The starting design is a helical minibinder of 83 residues, modelled against a DNA primase sequence from Pseudovibrio that may be a single domain of the enzyme. Every structure and binding outcome described here is computed rather than measured.

Target sequence: MRRRFKPKPRIAFQRVARSALLHGDAICRQWLPGGKLSGSEYSVKNPRRMDRRAGSFKINIDTGLWCDFATGEGGRDFISLGAYLFSLSQKQAACNLADMIGVDAYE

Starting design: DALRVLRELSKRIYASGAERLDRVFQREFMRFREDVQFTDDPDVIRRHAEKLLRLVHAQLNPREKRLFERLVEEAREFVRRNQ

In silico complex, binder last:
């Protein structure tokens, strides 16, 4: 009568994204070298396209919010930024980010 | 969708080459993103988007205002047609 159920491991997206905020400056410098930090705002050319204007790609290092003003693309956290920059799924990006910052990606 | 309009507007402002308008818009848009980052309520998002548009408009000279108004209209039309 009793059924055994083993849930598959789930990616701890919120915990990984939150943990990444402790490393926002370092993540931006590693992923997007050559940017300029002013307060919380990291400004850089977008490496995914031919960007003729410095500062058209902006990341808030305290929140992980990012935006490309030339295209209107953007995201809410460092997981989505990594997914965008490296053409990864959200799951792959979360795992790669977790490895980079030294945390467990799973619940 | 208010966010879709703002994203299209950002693209059009960038393409226009109006550099001061673009700088003003970018600053206000980042503030908007921070203000709505924890809500999914479309009415709250719309109200913040309207505030953004007013704040940008208020900082522009007359020539920039005319361009901005045209680009806002174009962005709204685009989103409406592509729903």
């Amino acid at each position: 009568m009793r059924r055994r159920f083993k849930p598959k491991p789930r990616i701890a997206f919120q915990r990984v994204a939150r943990s990444a905020l402790l490393h926002g400056d370092a993540i931006c410098r590693q992923w997007l070298p050559g940017g300029k930090l002013s307060g919380s705002e990291y400004s850089v050319k977008n490496p995914r396209r031919m960007d003729r204007r410095a500062g058209s790609f902006k990341i808030n290092i305290d929140t992980g919010l990012w935006c490309d003003f030339a295209t209107g693309e953007g995201g809410r956290d460092f997981i989505s930024l990594g997914a965008y920059l490296f053409s990864l799924s959200q799951k792959q990006a979360a795992c790669n980010l977790a490895d980079m910052i030294g945390v467990d990606a799973y619940e | 969708d208010a966010l879709r309009v703002l994203r299209e507007l950002s693209k059009r402002i960038y393409a226009s080459g109006a550099e001061r308008l673009d700088r003003v818009f970018q600053r206000e848009f980042m503030r908007f993103r921070e203000d709505v980052q924890f809500t999914d309520d479309p009415d709250v998002i719309r109200r913040h988007a309207e505030k953004l548009l007013r704040l940008v408009h208020a900082q522009l000279n007359p020539r920039e205002k005319r361009l901005f108004e045209r680009l806002v209209e174009e962005a709204r039309e685009f989103v409406r047609r592509n729903q």

The binder lays its first two helices across the target's strands and loops. Its Phe25, Gln26, Phe29 and Met30 gather around target Phe69, while its Arg33, Glu34 and Gln37 rest on target Leu65. On the flanks, binder Asp22 and Asp40 form salt bridges with target Arg53 and Arg76, respectively. Each variant changes the best binder so far, called the parent.

## Position 26

With glutamine 26 changed to leucine, the variant is expected to bind far more weakly than the parent. The glutamine, on the second helix, lies against target Lys58 and Phe69, whereas the variant has no reliable placement. Losing a polar amide beside the lysine may be the cost.

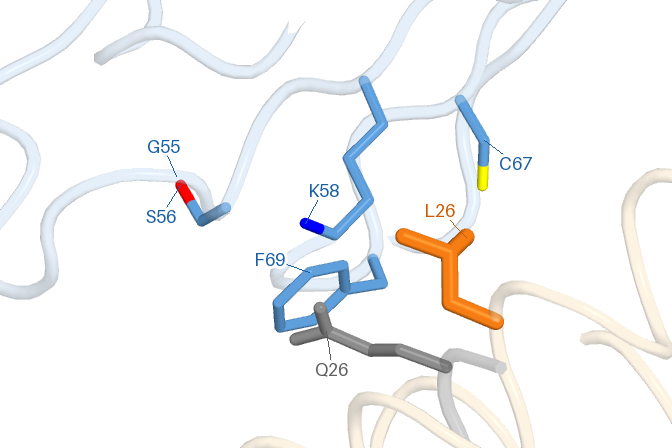
Glutamine 26 (gray) to leucine (orange), with target residues including Lys58 and Phe69 in blue. Dashes in these pictures mark polar contacts in a single prediction; the text counts only contacts that most of the models share.

## Position 19

Changing glutamate 19 to arginine improves predicted affinity. The glutamate, on the second helix, has no lasting target contact. The arginine sits near target Arg53, and binder Gln26 loses its packing against target Lys58. Like charges normally repel, so these contacts do not explain the gain. This variant becomes the parent.

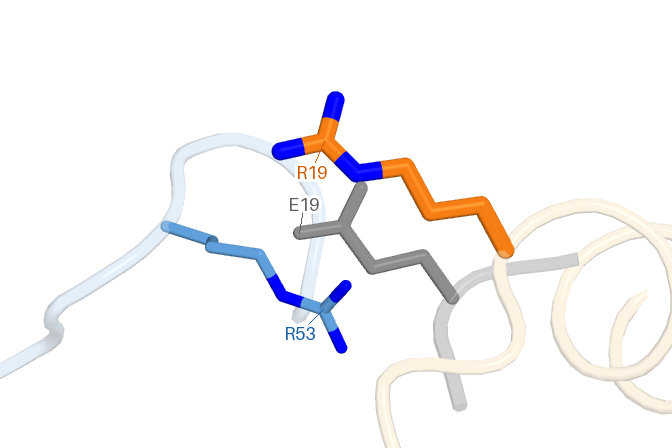
Glutamate 19 to arginine, with target Arg53.

## Positions 29 and 33

When phenylalanine 29 goes to tryptophan and arginine 33 to proline, binding is predicted to weaken. The larger ring keeps target Cys67 and Phe69 and adds Leu65. The proline gives up arginine's contacts with target Leu65, Trp66 and Gly75, and binder Glu34 releases target Asn60 and Leu65. Proline may distort the second helix, though neither change is tested alone.

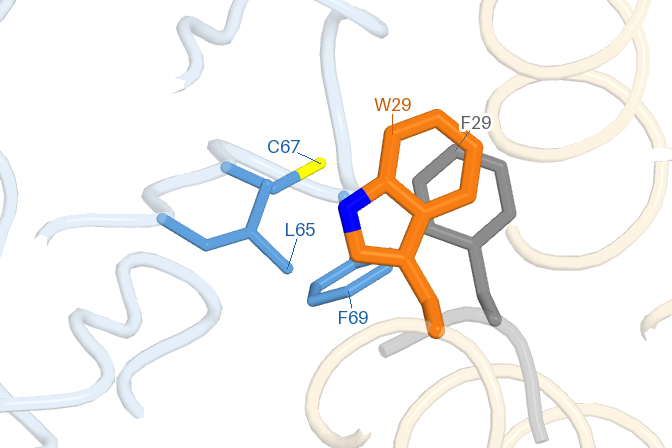
Phenylalanine 29 to tryptophan, with target Leu65, Cys67 and Phe69.

## Positions 10 and 52

Given serine 10 to methionine and leucine 52 to methionine, the variant is expected to surpass the parent. Position 10, on the first helix, trades a hydrogen bond to the backbone of target Phe69 for packing against Cys67 and Phe69. Position 52, on the third helix, stays out of the interface. Added nonpolar contact is a plausible but unproven cause, and both changes carry forward.

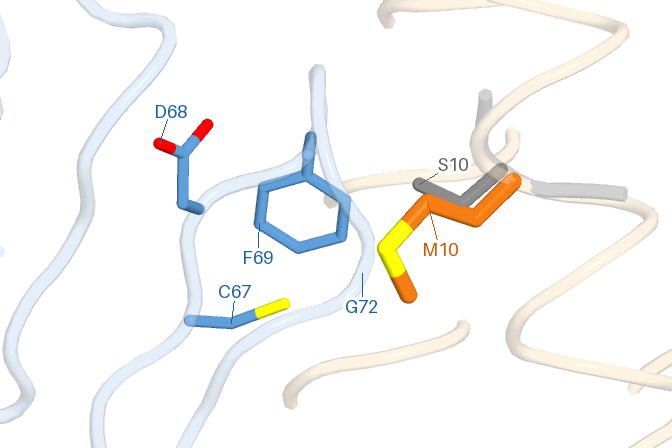
Serine 10 to methionine, with target Cys67, Asp68, Phe69 and Gly72.

## Positions 10 and 34

Changing methionine 10 to serine and glutamate 34 to alanine greatly weakens predicted affinity. Serine recovers its hydrogen bond but forfeits methionine's packing. Alanine loses the hydrogen bond to target Asn60 and only grazes Leu65. Either loss could matter.

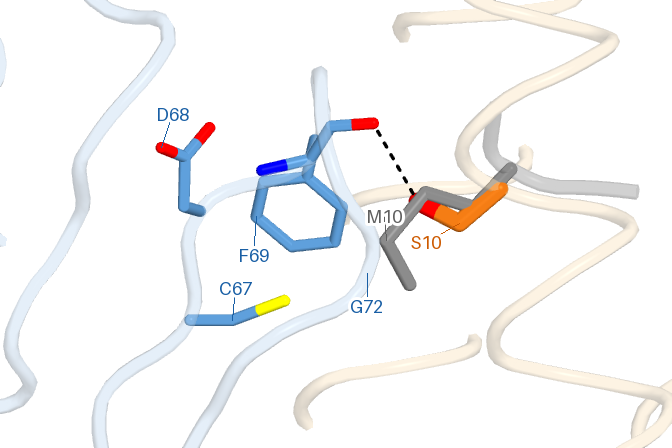
Methionine 10 to serine, with target Cys67, Asp68, Phe69 and Gly72.

## Position 34

When glutamate 34 is changed to methionine, modelled binding weakens. Methionine touches target Thr63 and Leu65 but cannot replace the hydrogen bond to Asn60. That polar link seems worth more than the extra packing.

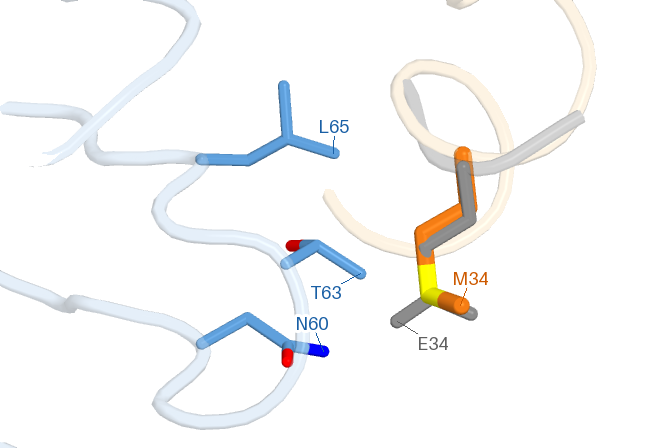
Glutamate 34 to methionine, with target Asn60, Thr63 and Leu65.

## Position 7

With arginine 7 changed to tyrosine, the variant is expected to fall far short of the parent. The arginine reaches from the first helix to target Gly72, while the variant's position on the target is uncertain. A rigid ring may fit this spot less readily than a flexible chain.

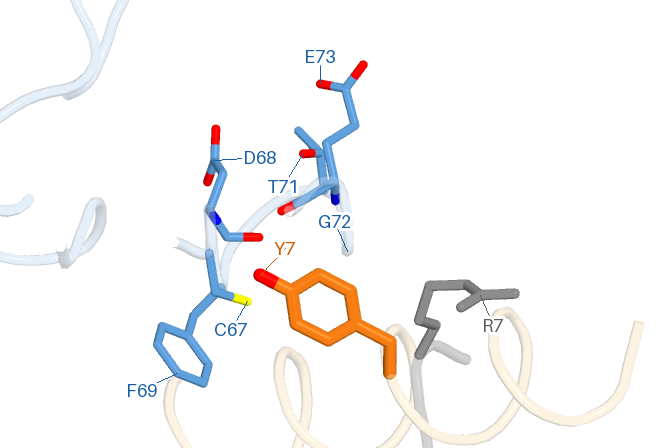
Arginine 7 to tyrosine, overlaid on the parent's pose, with target residues including Thr71, Gly72 and Glu73.

## Positions 11 and 39

Changing lysine 11 to leucine and threonine 39 to lysine sharply lowers predicted affinity. In the parent, Lys11 rests on target Thr71, and Thr39, in a loop, has no consistent partner. The variant yields no dependable complex, so the cause remains open.

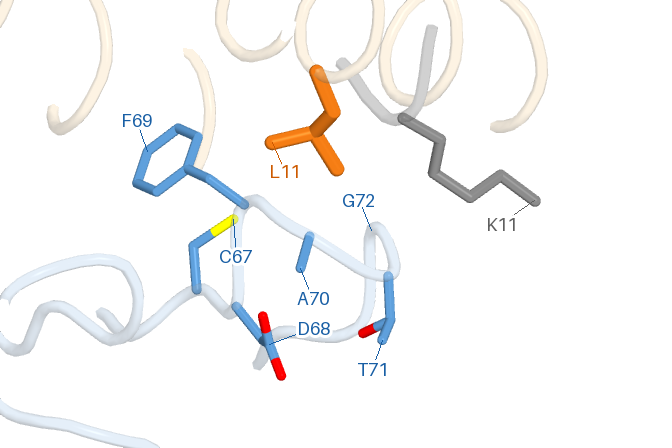
Lysine 11 to leucine, overlaid on the parent's pose, with target residues including Ala70 and Thr71.

## Position 26

When glutamine 26 is changed to arginine, binding is predicted to weaken greatly. Glutamine's fit against target Lys58 and Phe69 gives way to an unsettled placement. Repulsion from the lysine may contribute, but neutral leucine also fares badly, suggesting a need for glutamine's own shape and polarity.

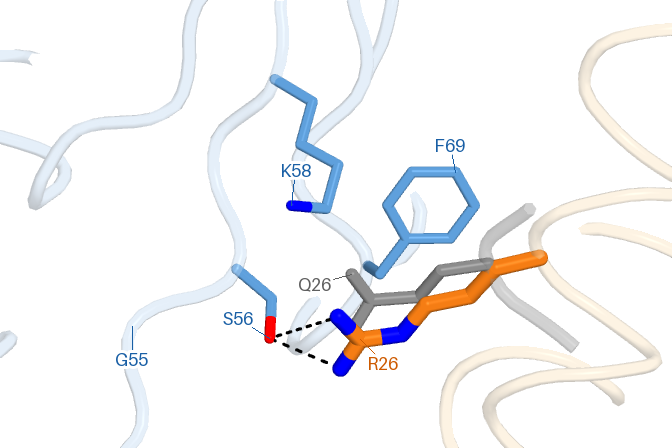
Glutamine 26 to arginine, with target Gly55, Ser56, Lys58 and Phe69.

## Positions 26 and 40

Given glutamine 26 to phenylalanine and aspartate 40 to tyrosine, the variant is expected to trail the parent badly. Binder Asp40 has no stable contact in this parent, so suspicion falls on a bulky ring beside target Lys58 and Phe69. With no trustworthy pose, however, neither change can be singled out.

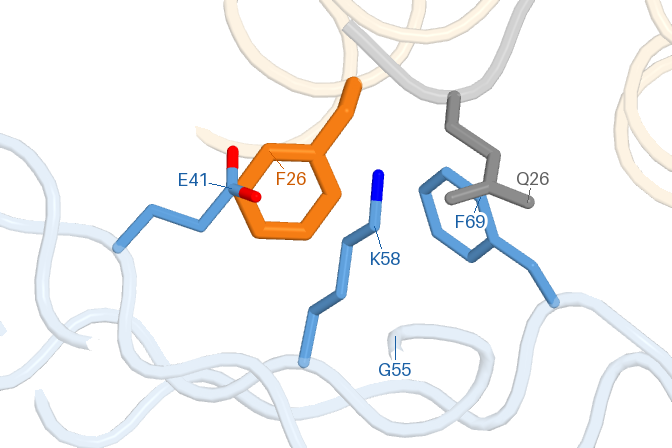
Glutamine 26 to phenylalanine, with target Glu41, Gly55, Lys58 and Phe69.

## Positions 19 and 26

Changing arginine 19 to tyrosine and glutamine 26 to methionine greatly reduces computed affinity. The parent's Arg19 leans on target Arg53 and its Gln26 on target Lys58 and Phe69, but the variant cannot be placed reliably. Either change may be responsible.

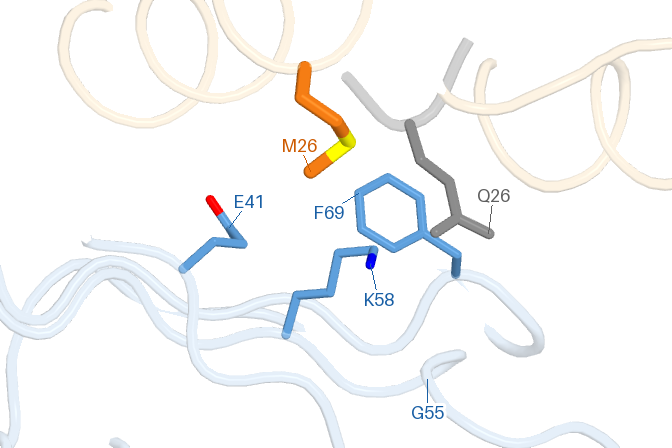
Glutamine 26 to methionine, overlaid on the parent's pose, with target residues including Lys58 and Phe69.

## Positions 19 and 30

When arginine 19 goes to valine and methionine 30 to asparagine, modelled binding drops steeply, and no clear arrangement emerges. The parent's Met30 spans target Leu65 and Phe69, a nonpolar surface that a short amide probably suits poorly. Losing the arginine beside target Arg53 could also contribute.

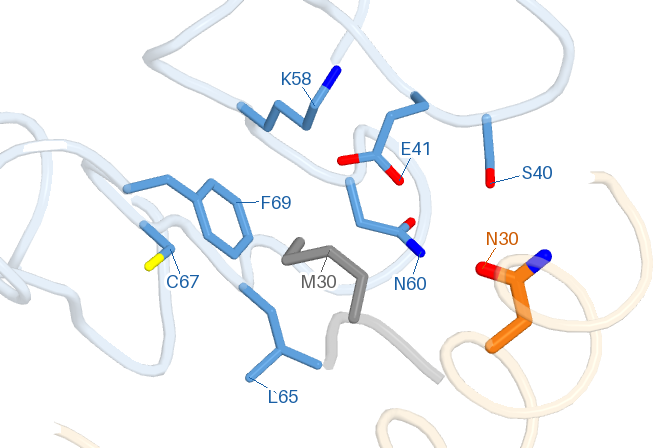
Methionine 30 to asparagine, overlaid on the parent's pose, with target residues including Leu65 and Phe69.

## Position 33

With arginine 33 changed to methionine, the variant is expected to surpass the parent by a wide margin. Methionine keeps contact with target Leu65 but drops the hydrogen bond to the Gly75 backbone. Binder Gln37 now meets target Leu65 and hydrogen-bonds to the backbones of Thr63 and Arg76. A smaller, uncharged side chain may suit the leucine and let the neighboring binder loop settle in. This variant becomes the parent.

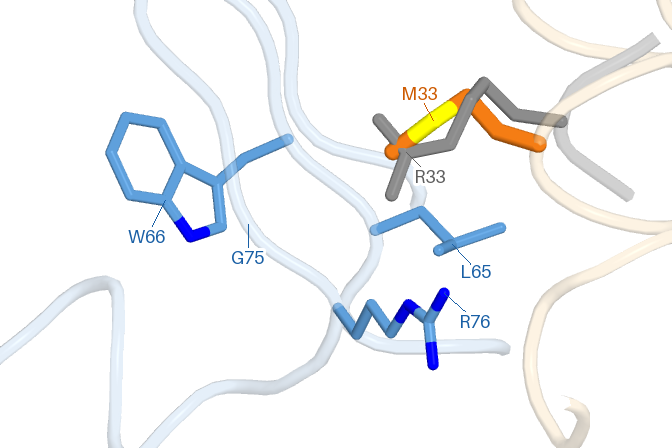
Arginine 33 to methionine, with target Leu65, Trp66, Gly75 and Arg76.

## Positions 26 and 36

Changing glutamine 26 to aspartate and valine 36 to glutamate severely weakens predicted affinity. The parent's Gln26 hydrogen-bonds to target Lys58 and touches Phe69, while its Val36 brushes target Arg76. Acids look complementary to these basic neighbors, yet no convincing complex forms in the model. Nearby opposite charges are evidently not enough.

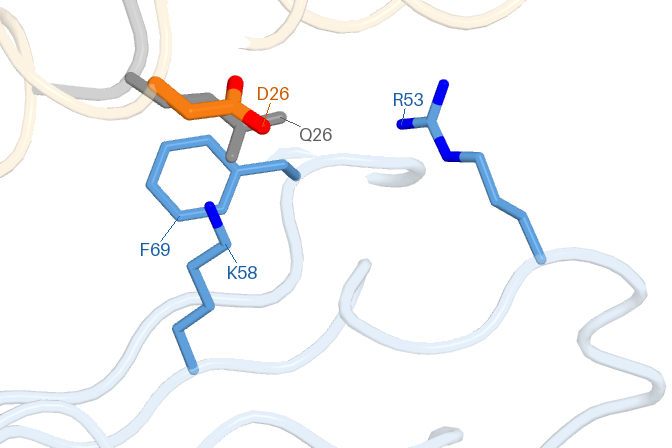
Glutamine 26 to aspartate, with target Arg53, Lys58 and Phe69.

## Position 30

When methionine 30 is changed to phenylalanine, binding is predicted to become much weaker. The ring keeps target Leu65 and reaches Lys58, Ile59 and Trp66, but leaves Phe69. Methionine's flexible fit between target Leu65 and Phe69 appears to matter more than broader contact.

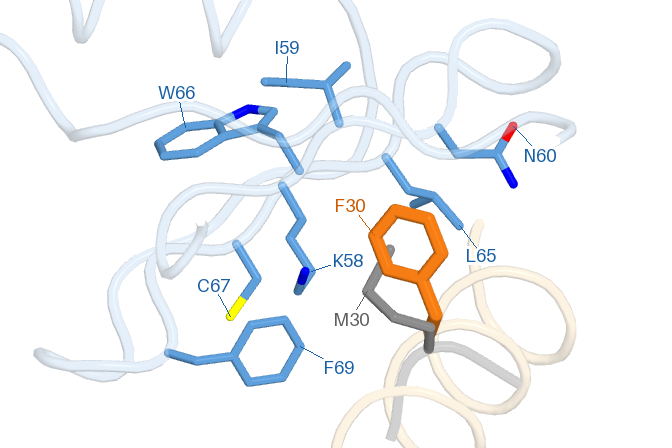
Methionine 30 to phenylalanine, with target residues including Lys58, Leu65, Trp66 and Phe69.

## Positions 22 and 50

Given aspartate 22 to glutamate and glutamate 50 to arginine, the variant is expected to bind better than the parent. Position 22 keeps its salt bridge to target Arg53, and binder Tyr14 gains contact with target Ser56. Position 50, on the third helix, remains outside the interface. The longer acid may reach its partner more comfortably, though the credit cannot be divided. Both changes carry forward.

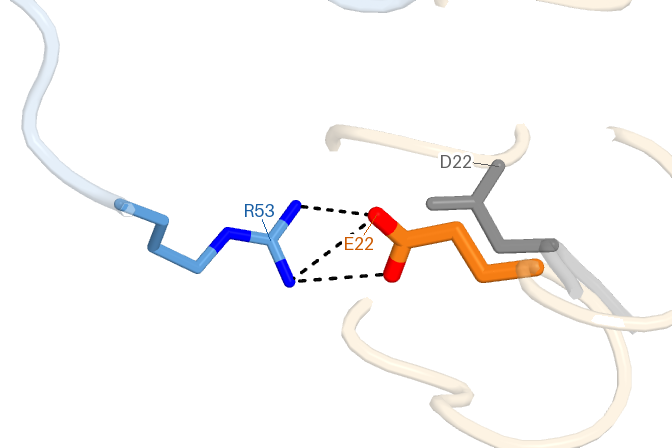
Aspartate 22 to glutamate, with target Arg53.

## Positions 7 and 26

Changing arginine 7 to glutamine and glutamine 26 to leucine greatly lowers predicted affinity. Gln7 stays on target Gly72 and adds a hydrogen bond to its backbone, and Leu26 still meets target Lys58 and Phe69. However, binder Phe29 and Met30 both lose target Phe69, which suggests that disturbed central packing outweighs the new bond.

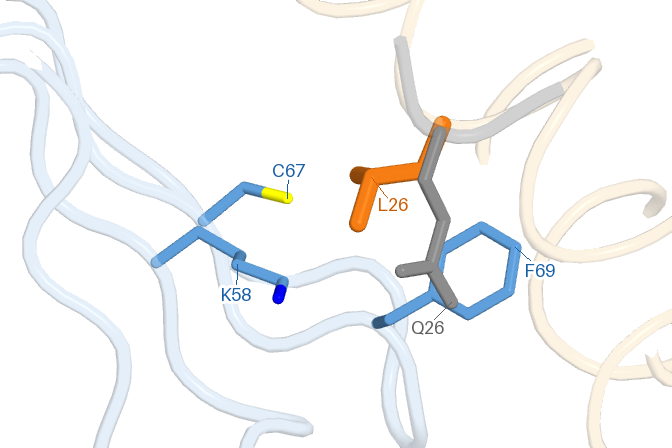
Glutamine 26 to leucine, with target Lys58, Cys67 and Phe69.

## Position 34

When glutamate 34 is changed to leucine, modelled binding weakens greatly. Leucine retains contact with target Thr63 and Leu65 but loses the hydrogen bond to Asn60, and binder Gln37 loses its bonds to the target backbone. As with methionine here, nonpolar packing seems a poor substitute for the polar link.

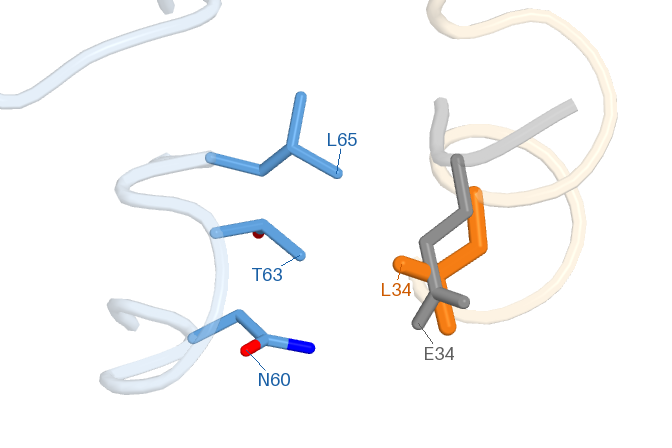
Glutamate 34 to leucine, with target Asn60, Thr63 and Leu65.

## The resulting design

The best design carries Met10, Arg19, Glu22, Met33, Arg50 and Met52. It is predicted to bind far better than the start, with a confidently modelled interface.

Final sequence: DALRVLRELMKRIYASGARRLERVFQREFMRFMEDVQFTDDPDVIRRHARKMLRLVHAQLNPREKRLFERLVEEAREFVRRNQ

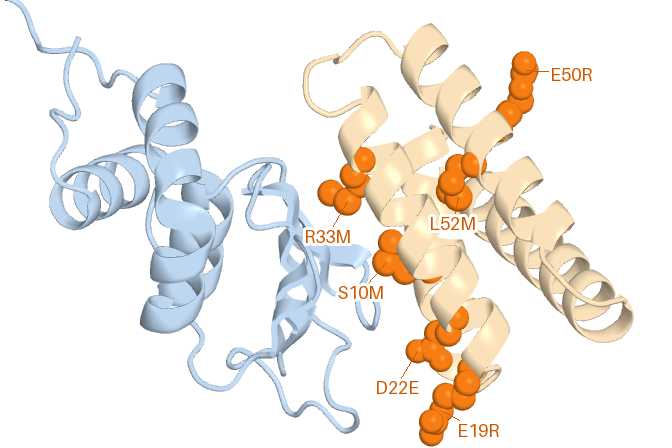
The final complex, with the target pale blue, the binder pale orange and side chains that differ from the start as orange spheres.

The predictions favor a binder that covers target Leu65, Cys67 and Phe69 with nonpolar side chains: phenylalanine at 29 and flexible methionines at 10, 30 and 33. Of the changes that build this core, only the one at 33 shows a gain on its own.

Around the core, they favor specific polar partners: binder Gln26 beside target Lys58, binder Glu34 bonded to target Asn60, and binder Gln37 bonded to the target backbone. Binder Glu22 and Tyr14 engage target Arg53, and binder Thr39 and Asp40 engage target Arg76. The binder's Arg7 and Lys11 rest on target Gly72 and Thr71, while its Arg19 helps for reasons the contacts do not reveal.

The predictions disfavor replacing binder Gln26, making position 34 nonpolar, and placing aromatic rings at 7 or 30. Proline at 33 and asparagine at 30 also look best avoided, though each appears only alongside another change.